The binder in this run covered a surface of β-strands, with their flanking helices and loops, on ribose-phosphate diphosphokinase from Desulfosarcina cetonica (the sequence may be a single domain of the enzyme). All the structures and binding effects described here came from computational prediction, and none from the bench.

Target sequence: MVGNVAGRDAVIFEDEISTGGTLISTIETLRAAGARTVHAGAVHGVLCGPAIERLRDAPIDSIVVTNTVHVAPAKRLDKLTVLTVAPLFASAIERIHSGESVGALFE

Starting minibinder, 73 residues: RPVIVNEMLAARLRPDRFVVAVSRPITEEKIRAGLLLFLAFKEIEEEDEEIDSETREERFAELAEGIRRFLRQ

In silico complex, binder last:
């Protein structure tokens, strides 16, 4: 399925950001398609190699990672937020394991 | 296969990534909630390496639909 992001806000969800290369490519695609704002959320913020330099310069409005991978102070950026996720994560796992709908977590 | 909300270019995205586009402003709170759900799904998938690909796709689609519904609010 193909979507239209022109004039809309877009959020990219990934399992991890390592060197940032594929994330940068996705950001550029969304901007070229006319996205008004671009945001990213990734489960693991590995952030190795040129990742921080790439993300600092990238046309992305905000980036969120979790504390599943330690993010050293030297890797922090104003656009980067690191979430502590343990309590909500445990609740979500219980619901998925029991076969319950994950939609209830949004209520 | 990733699930795309609001007519994104799904064929250009990797299987472990999807994009949600909405007409209403995205807030940090909504990104946090969506990411926490995505995190929970990924951690369960990693713990259950014996599930088949069809079951994995169903769980991924359920997660993506939950995120889509939340972001439309």
């Amino acid at each position: 399925m193909v979507g239209n992001v022109a004039g809309r806000d877009a959020v990219i969800f990934e399992d991890e950001i390592s060197t940032g290369g594929t994330l940068i490519s996705t950001i550029e695609t969304l901007r070229a398609a006319g996205a008004r704002t671009v945001h990213a959320g990734a489960v693991h913020g590995v952030l190795c190699g040129p990742a921080i330099e790439r993300l600092r310069d990238a046309p992305i409005d905000s980036i969120v990672v979790t504390n599943t991978v330690h993010v050293a102070p030297a890797k922090r950026l104003d656009k980067l937020t690191v979430l502590t996720v343990a309590p909500l994560f445990a609740s979500a796992i219980e619901r998925i394991h029991s076969g319950e709908s994950v939609g209830a977590l949004f209520e | 296969r990733p699930v795309i909300v609001n007519e994104m270019l799904a064929a250009r995205l990797r299987p472990d990534r999807f994009v949600v586009a909405v007409s209403r402003p995205i807030t940090e709170e909504k990104i946090r909630a969506g990411l926490l759900l995505f995190l929970a799904f990924k951690e369960i998938e990693e713990e259950d390496e014996e599930i088949d690909s069809e079951t994995r796709e169903e769980r991924f689609a359920e997660l993506a639909e939950g995120i889509r519904r939340f972001l439309r609010q």

The model could not place this starting design on the target with confidence. Each mutant was built on the running best and compared with it, and every substitution was in the binder.

## Mutant 1: V20→A, F38→V, L39→E

V20 lay in the binder's strand, and F38 and L39 in its second helix, none with contacts that could be trusted. With these substitutions in place, the binder was predicted to underperform the running best. Its placement stayed uncertain, so no contact explained the loss, although all three changes removed hydrophobic surface.

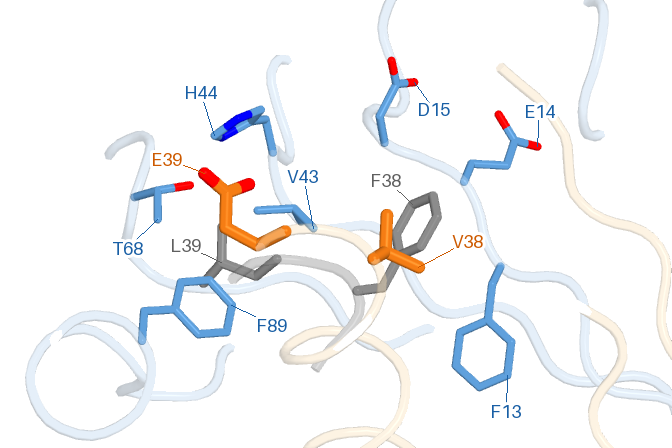
F38→V and L39→E near target F13, V43 and F89, with old side chains in gray, new ones in orange and target residues in blue. In every panel, a dashed line is a polar contact in that particular model; the text follows the consensus of the predictions, so the two can differ.

## Mutant 2: R14→E, V22→A, R24→L

Two loop arginines and a strand valine were replaced, again with no reliable contacts to go on. Where these substitutions were made, predicted affinity was roughly preserved. The binder still had no settled position, and the starting design remained the running best.

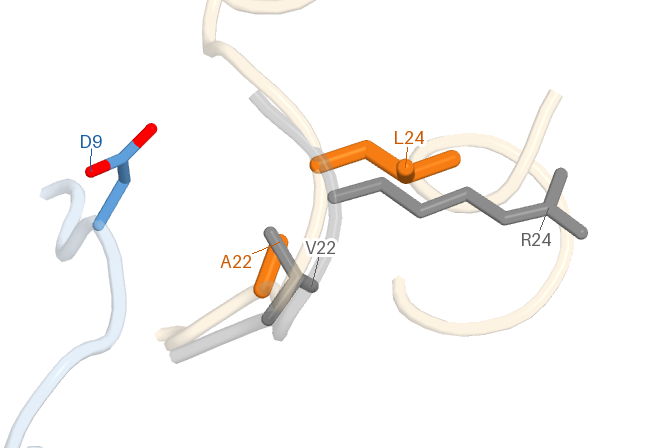
V22→A and R24→L near target D9.

## Mutant 3: E7→V, I26→Y, E46→H

E7 sat in the first helix, I26 in a loop and E46 in the second helix, all without known partners. Applied together, the substitutions were predicted to be detrimental to binding. The complex remained too uncertain to say why.

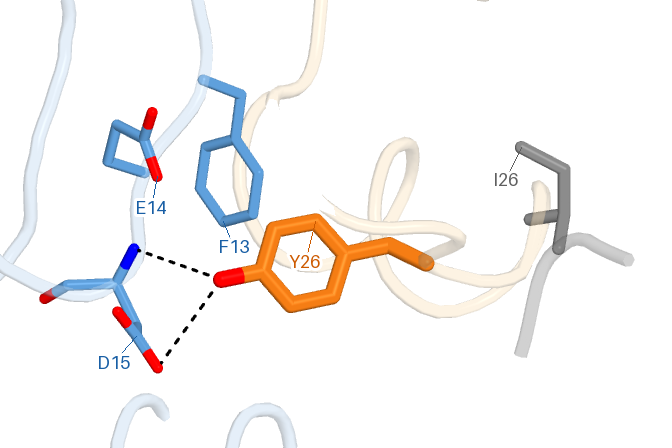
I26→Y near target F13, E14 and D15, with the old binder laid onto the new pose.

## Mutant 4: P15→L

P15 lay in the loop leading into the binder's strand, and its contacts were likewise undefined. From what the model said, P15→L likely enhanced binding greatly, and this mutant became the running best.

An interface could now be read, with the binder's strand paired to a target strand and its second helix lying across hydrophobic residues. L15 itself made no lasting contact, so the effect was probably indirect. Proline restricts the backbone and lacks an amide hydrogen, and removing it may have let the neighboring strand line up.

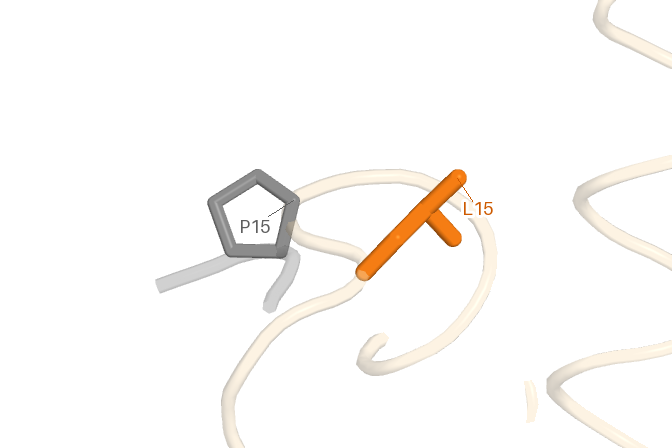
P15→L, with the old binder laid onto the new pose and no target residue close enough to draw.

## Mutant 5: R1→S, I26→L, I31→V

R1 had no regular partner. I26 hydrogen-bonded through its backbone to target D9 and rested against target D9, V11 and H39, while I31, in the second helix, met target V11, H39 and V64. According to the prediction, this variant bound far worse than the running best. The model could no longer place it reliably. Two substitutions fell on the same patch, but this mutant alone could not separate their effects.

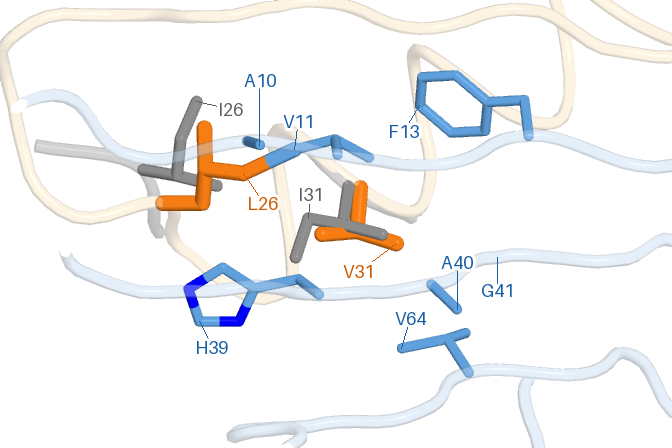
I26→L and I31→V near target V11, H39 and V64.

## Mutant 6: F38→E, I44→L

In the second helix, F38 lay against target F13, E14 and V43, and I44 against target I96 and H97. When both substitutions went in, predicted affinity fell sharply and the docking became uncertain. Putting a carboxylate on hydrophobic surface beside target E14 seemed the likelier culprit, though neither change was tested alone.

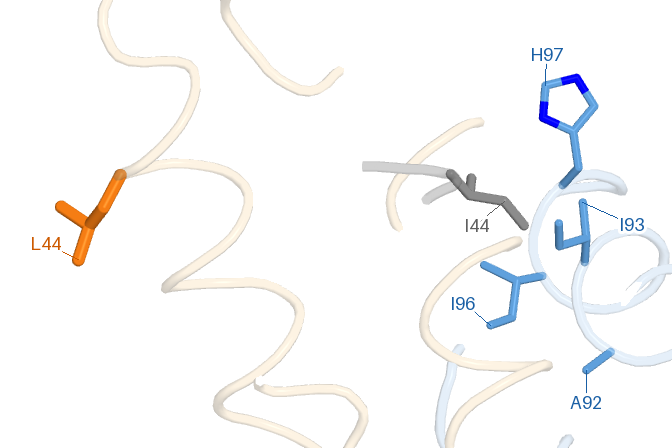
I44→L near target I93, I96 and H97, with the variant laid onto the earlier design's pose.

## Mutant 7: V20→I

V20 shared a backbone hydrogen bond with target V11, and its side chain touched target F13. With V20→I in place, the binder was predicted to underperform the running best by a wide margin. No dependable complex emerged. The extra methyl group may have been hard to accommodate among this design's particular neighbors, but the contacts did not establish that.

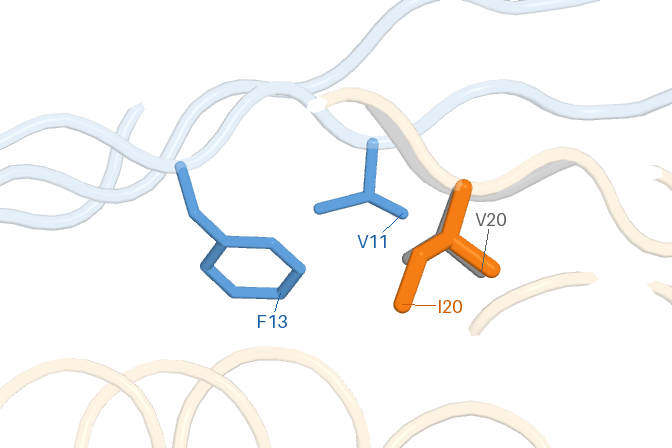
V20→I beside target V11 and F13.

## Mutant 8: I26→L

This substitution was now made alone, at the loop residue that gripped target D9, V11 and H39. Where I26→L was made, predicted affinity dropped steeply, and the model again lost the binder's position. It was therefore enough to account for mutant 5. Leucine matches isoleucine in size but branches one carbon farther out, so side-chain shape or backbone preference probably mattered here.

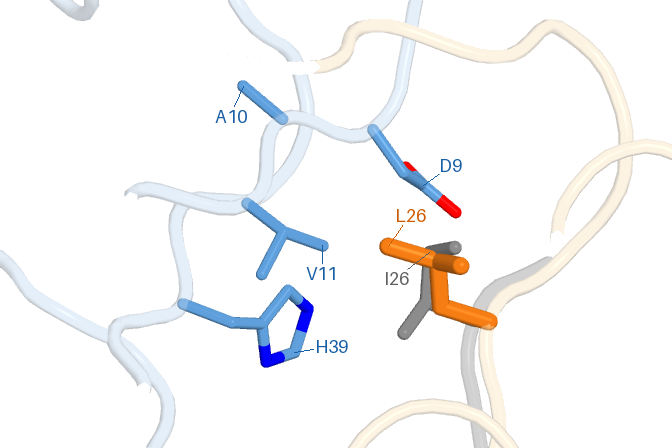
I26→L beside target D9, A10, V11 and H39.

## Mutant 9: V5→I, V19→I, R72→E

V5 in the first helix grazed target M1 and V2, V19 in the strand leaned on target I12 and L30, and R72 in the third helix had no steady partner. Applied together, these substitutions were predicted to be beneficial, and all three were carried forward.

Only I19 made consistent contact, still with target I12 and L30, where a larger side chain may have fitted more snugly. Binder V20 also gained target V11, while binder S23 and I67 lost target R8 and F106. No single substitution could be given the credit.

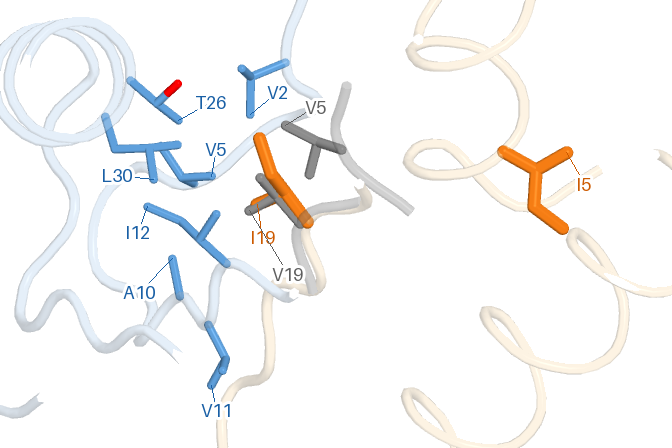
V19→I and V5→I near target V2, I12 and L30.

## Mutant 10: R17→M, A40→L, E43→D

Loop residue R17 lay along target E14 and hydrogen-bonded to target T26. In the second helix, A40 touched target A92 and I93, and E43 touched target F89 and I93. From what the model said, the substitutions likely diminished binding.

M17 reached target I12 and E14 but lost the hydrogen bond. L40 traded target I93 for F89, and the shorter D43 fell out of contact. The lost polar bond and lost reach could both have contributed.

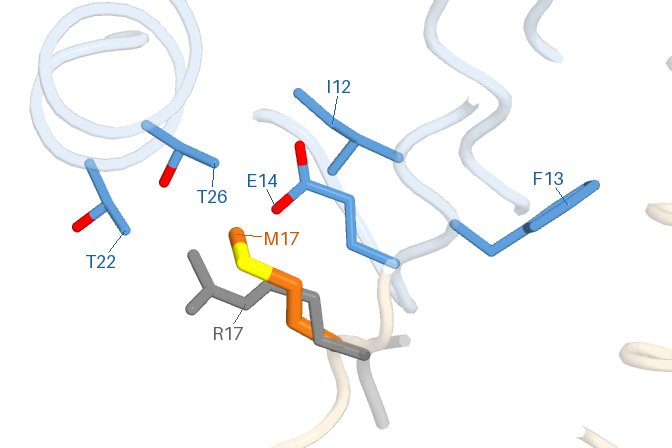
R17→M near target I12, E14 and T26.

## Mutant 11: E7→S, L63→S

E7 hydrogen-bonded to the backbone of target M1, and L63 in the third helix brushed target V102. According to the prediction, this variant bound worse than the running best. Neither serine held a contact, and binder L37 lost target F106, although S23 recovered its bond to target R8. Serine is a poor helix former, so the binder's own fold may also have suffered.

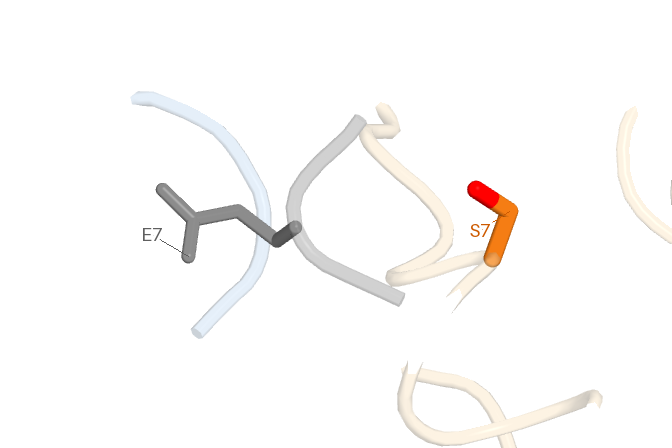
E7→S, with the old binder laid onto the new pose and no target residue close enough to draw.

## Mutant 12: K42→Y

K42, in the second helix, formed a salt bridge with target D15 and lay against both that residue and target V43. When tyrosine went in, predicted affinity fell sharply.

Y42 kept only target V43. Binder D16 also lost its backbone bond to target D15, and binder L35 lost target V65 and T66. The charge pair had probably helped hold this end of the interface in position.

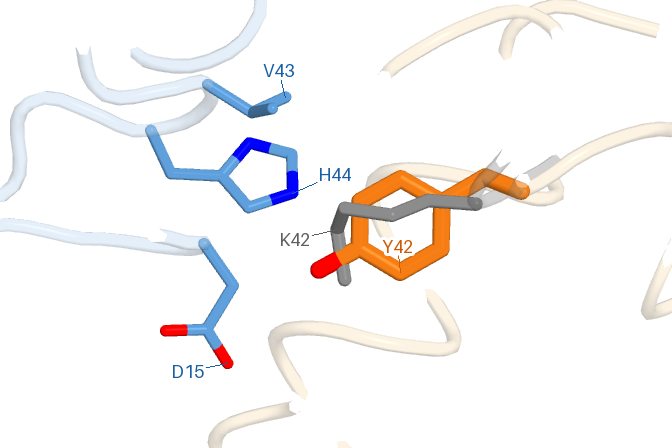
K42→Y beside target D15, V43 and H44.

## Mutant 13: L35→M, L36→F

L35 nestled from the second helix into a pocket formed by target F13, G41, A42, V43, V64, V65 and T66. L36 covered target L83, V85 and L88. With both substitutions in place, the binder was predicted to underperform the running best.

M35 lost the V64 to T66 side of the target pocket, and F36 kept only target L83. The third helix picked up target V102 and F106, but the branched leucines apparently fitted better than an unbranched chain and a flat ring.

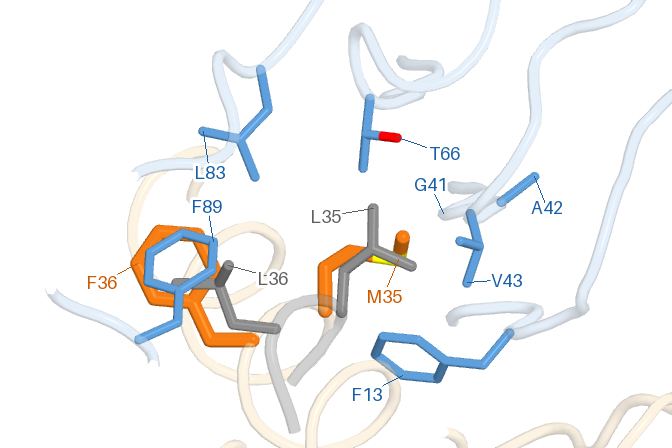
L35→M and L36→F near target F13, V43, T66 and L83.

## Mutant 14: R17→I, E28→P, L39→M

R17 met target E14 and T26, E28 touched target T81 from early in the second helix, and L39 covered target V43, V85 and F89. Where these substitutions were made, predicted affinity dropped steeply.

M39 kept the leucine's partners, but I17 could not hydrogen-bond to target T26, and P28 lost target T81. Those losses, perhaps with strain from the proline, were the more plausible causes.

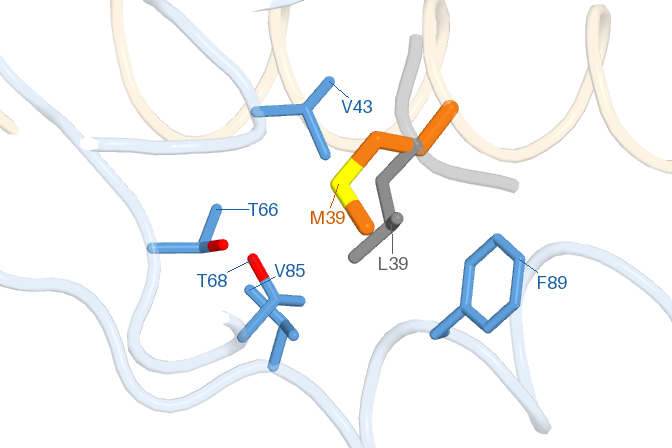
L39→M near target V43, V85 and F89.

## Mutant 15: R1→S, I31→V

R1 still had no regular partner, and I31 touched target H39 and V64. Applied to this binder, the pair was predicted to be beneficial, and it joined the running best.

S1 stayed out of contact. V31 met target V11 as well as H39 and V64, and binder R32 gained target V64, suggesting that the smaller side chain let the helix settle closer. The same pair had been in mutant 5, where I26→L may have masked any benefit.

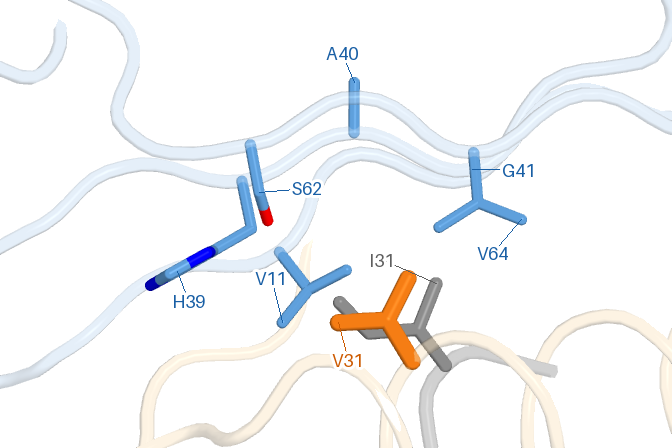
I31→V among target V11, H39 and V64.

## Mutant 16: D16→S, F18→L, V20→I

Loop residue D16 touched target D15 and shared a backbone bond with it. In the strand, F18 and V20 each touched and made a backbone bond with a target residue, F13 and V11 respectively. From what the model said, the substitutions likely enhanced binding, and all three were kept.

S16 only skimmed target F13 to D15, but both strand bonds survived, and I20 took over the side-chain contact with target F13 from position 18. Shrinking F18 may have made room for the isoleucine that fared so badly in mutant 7, though other positions had changed since then. Removing an acid beside target D15 could also have helped.

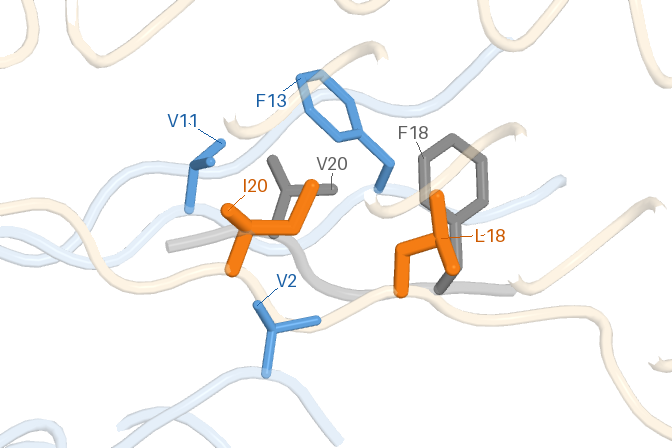
V20→I and F18→L near target V2, V11 and F13.

## Mutant 17: V31→A, I44→T, I67→G

V31 sat against target V11, H39 and V64, while I44 and I67 only grazed target I96 and F13, respectively. According to the prediction, this variant bound far worse than the running best, and its placement became unreliable. Alanine may have been too small for position 31, but a glycine in the third helix could equally have loosened the fold.

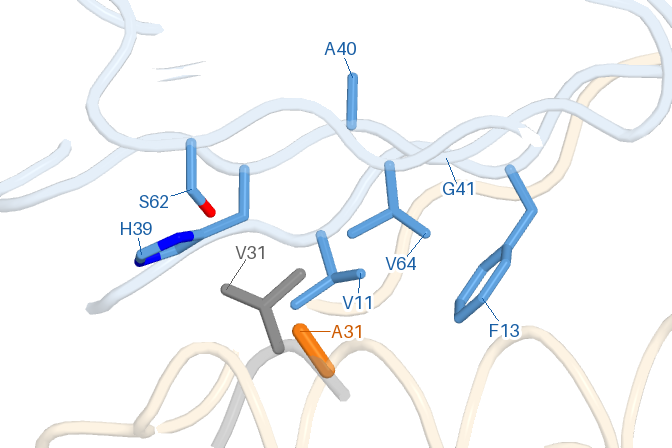
V31→A among target V11, H39 and V64.

## Mutant 18: E28→L, L35→M, A40→G

E28 now hydrogen-bonded to target T81, L35 filled its pocket, and A40 had no steady partner. When these substitutions went in, predicted affinity fell sharply.

L28 touched target T81 without the hydrogen bond, M35 lost target V43 and V65, and G40 just skimmed target A92 and I96. Binder V31, R32 and L36 also lost partners, with gains elsewhere, suggesting that the helix had shifted or been weakened by the glycine.

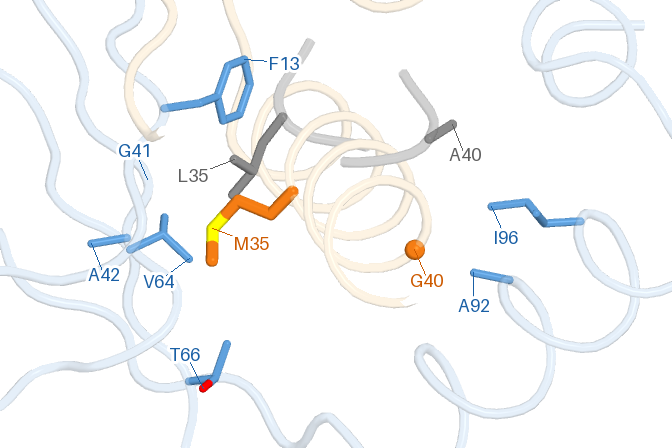
L35→M and A40→G near target F13, V64, A92 and I96.

## Mutant 19: L35→N, K42→F, I44→E

L35 occupied the pocket between target F13 and V64, K42 paired with target D15, and I44 brushed target I96. With these substitutions in place, the binder was predicted to underperform the running best by a wide margin.

N35 hydrogen-bonded to the backbone of target A42 but otherwise touched only target G41. F42 lay against target D15 without a salt bridge, and E44 made no lasting contact. The new polar bond was probably poor compensation for an underfilled pocket and a lost charge pair.

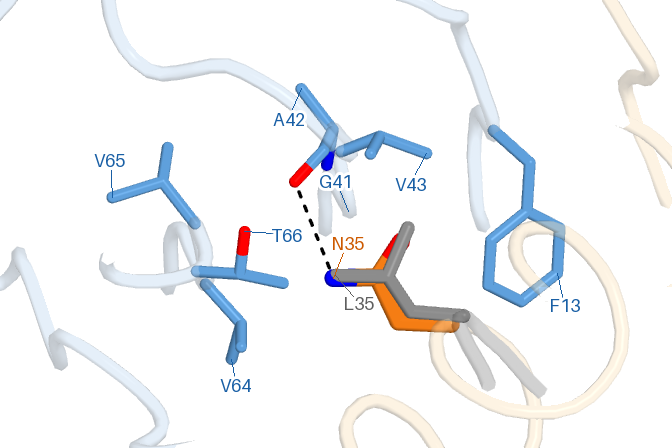
L35→N among target F13, A42, V43 and V64.

## What the predictions favor

The best design overall was mutant 16, which carried R1→S, V5→I, P15→L, D16→S, F18→L, V19→I, V20→I, I31→V and R72→E. It was predicted to bind far better than the start, with a confidently modelled interface.

Final sequence: SPVIINEMLAARLRLSRLIIAVSRPITEEKVRAGLLLFLAFKEIEEEDEEIDSETREERFAELAEGIRRFLEQ

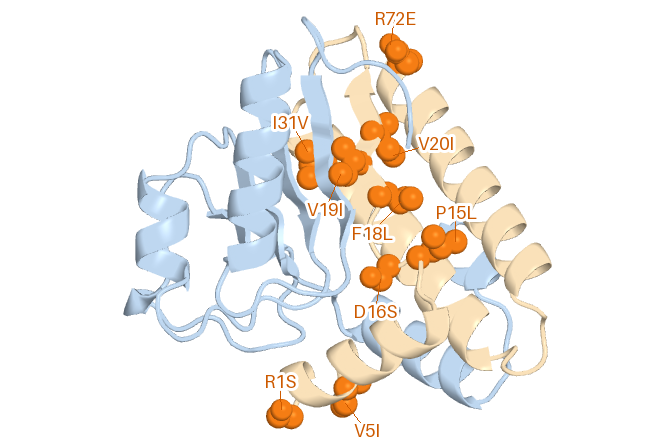
The whole final complex, with the target in pale blue, the binder in pale orange and side chains that differ from the start as orange spheres.

The predictions favored a binder that paired a strand with the target's sheet, with backbone bonds from binder L18, I20 and V22 to target F13, V11 and D9, and leucine in place of proline at 15. Binder I19 covered target I12 and L30. Isoleucine suited position 20 only in a later design that also had the smaller L18.

The hydrophobic center called for closely fitted side chains on the binder: isoleucine at 26 and valine at 31 against target V11 and H39, leucine at 35 in the pocket between target F13 and V64, leucine at 36 on target L83, and F38 and L39 on target V43. Around it, the model favored long charged residues, with binder K42 paired to target D15, R17 bonded to target E14 and T26, E28 bonded to target T81, and E43 reaching target I93 and I96.

The clearest things to avoid, each predicted to be costly on its own, were leucine at 26 and tyrosine at 42. Evidence from combined substitutions also argued against methionine or asparagine at 35, an acid at 38, hydrophobic replacements at 17, and glycine or proline in the helices.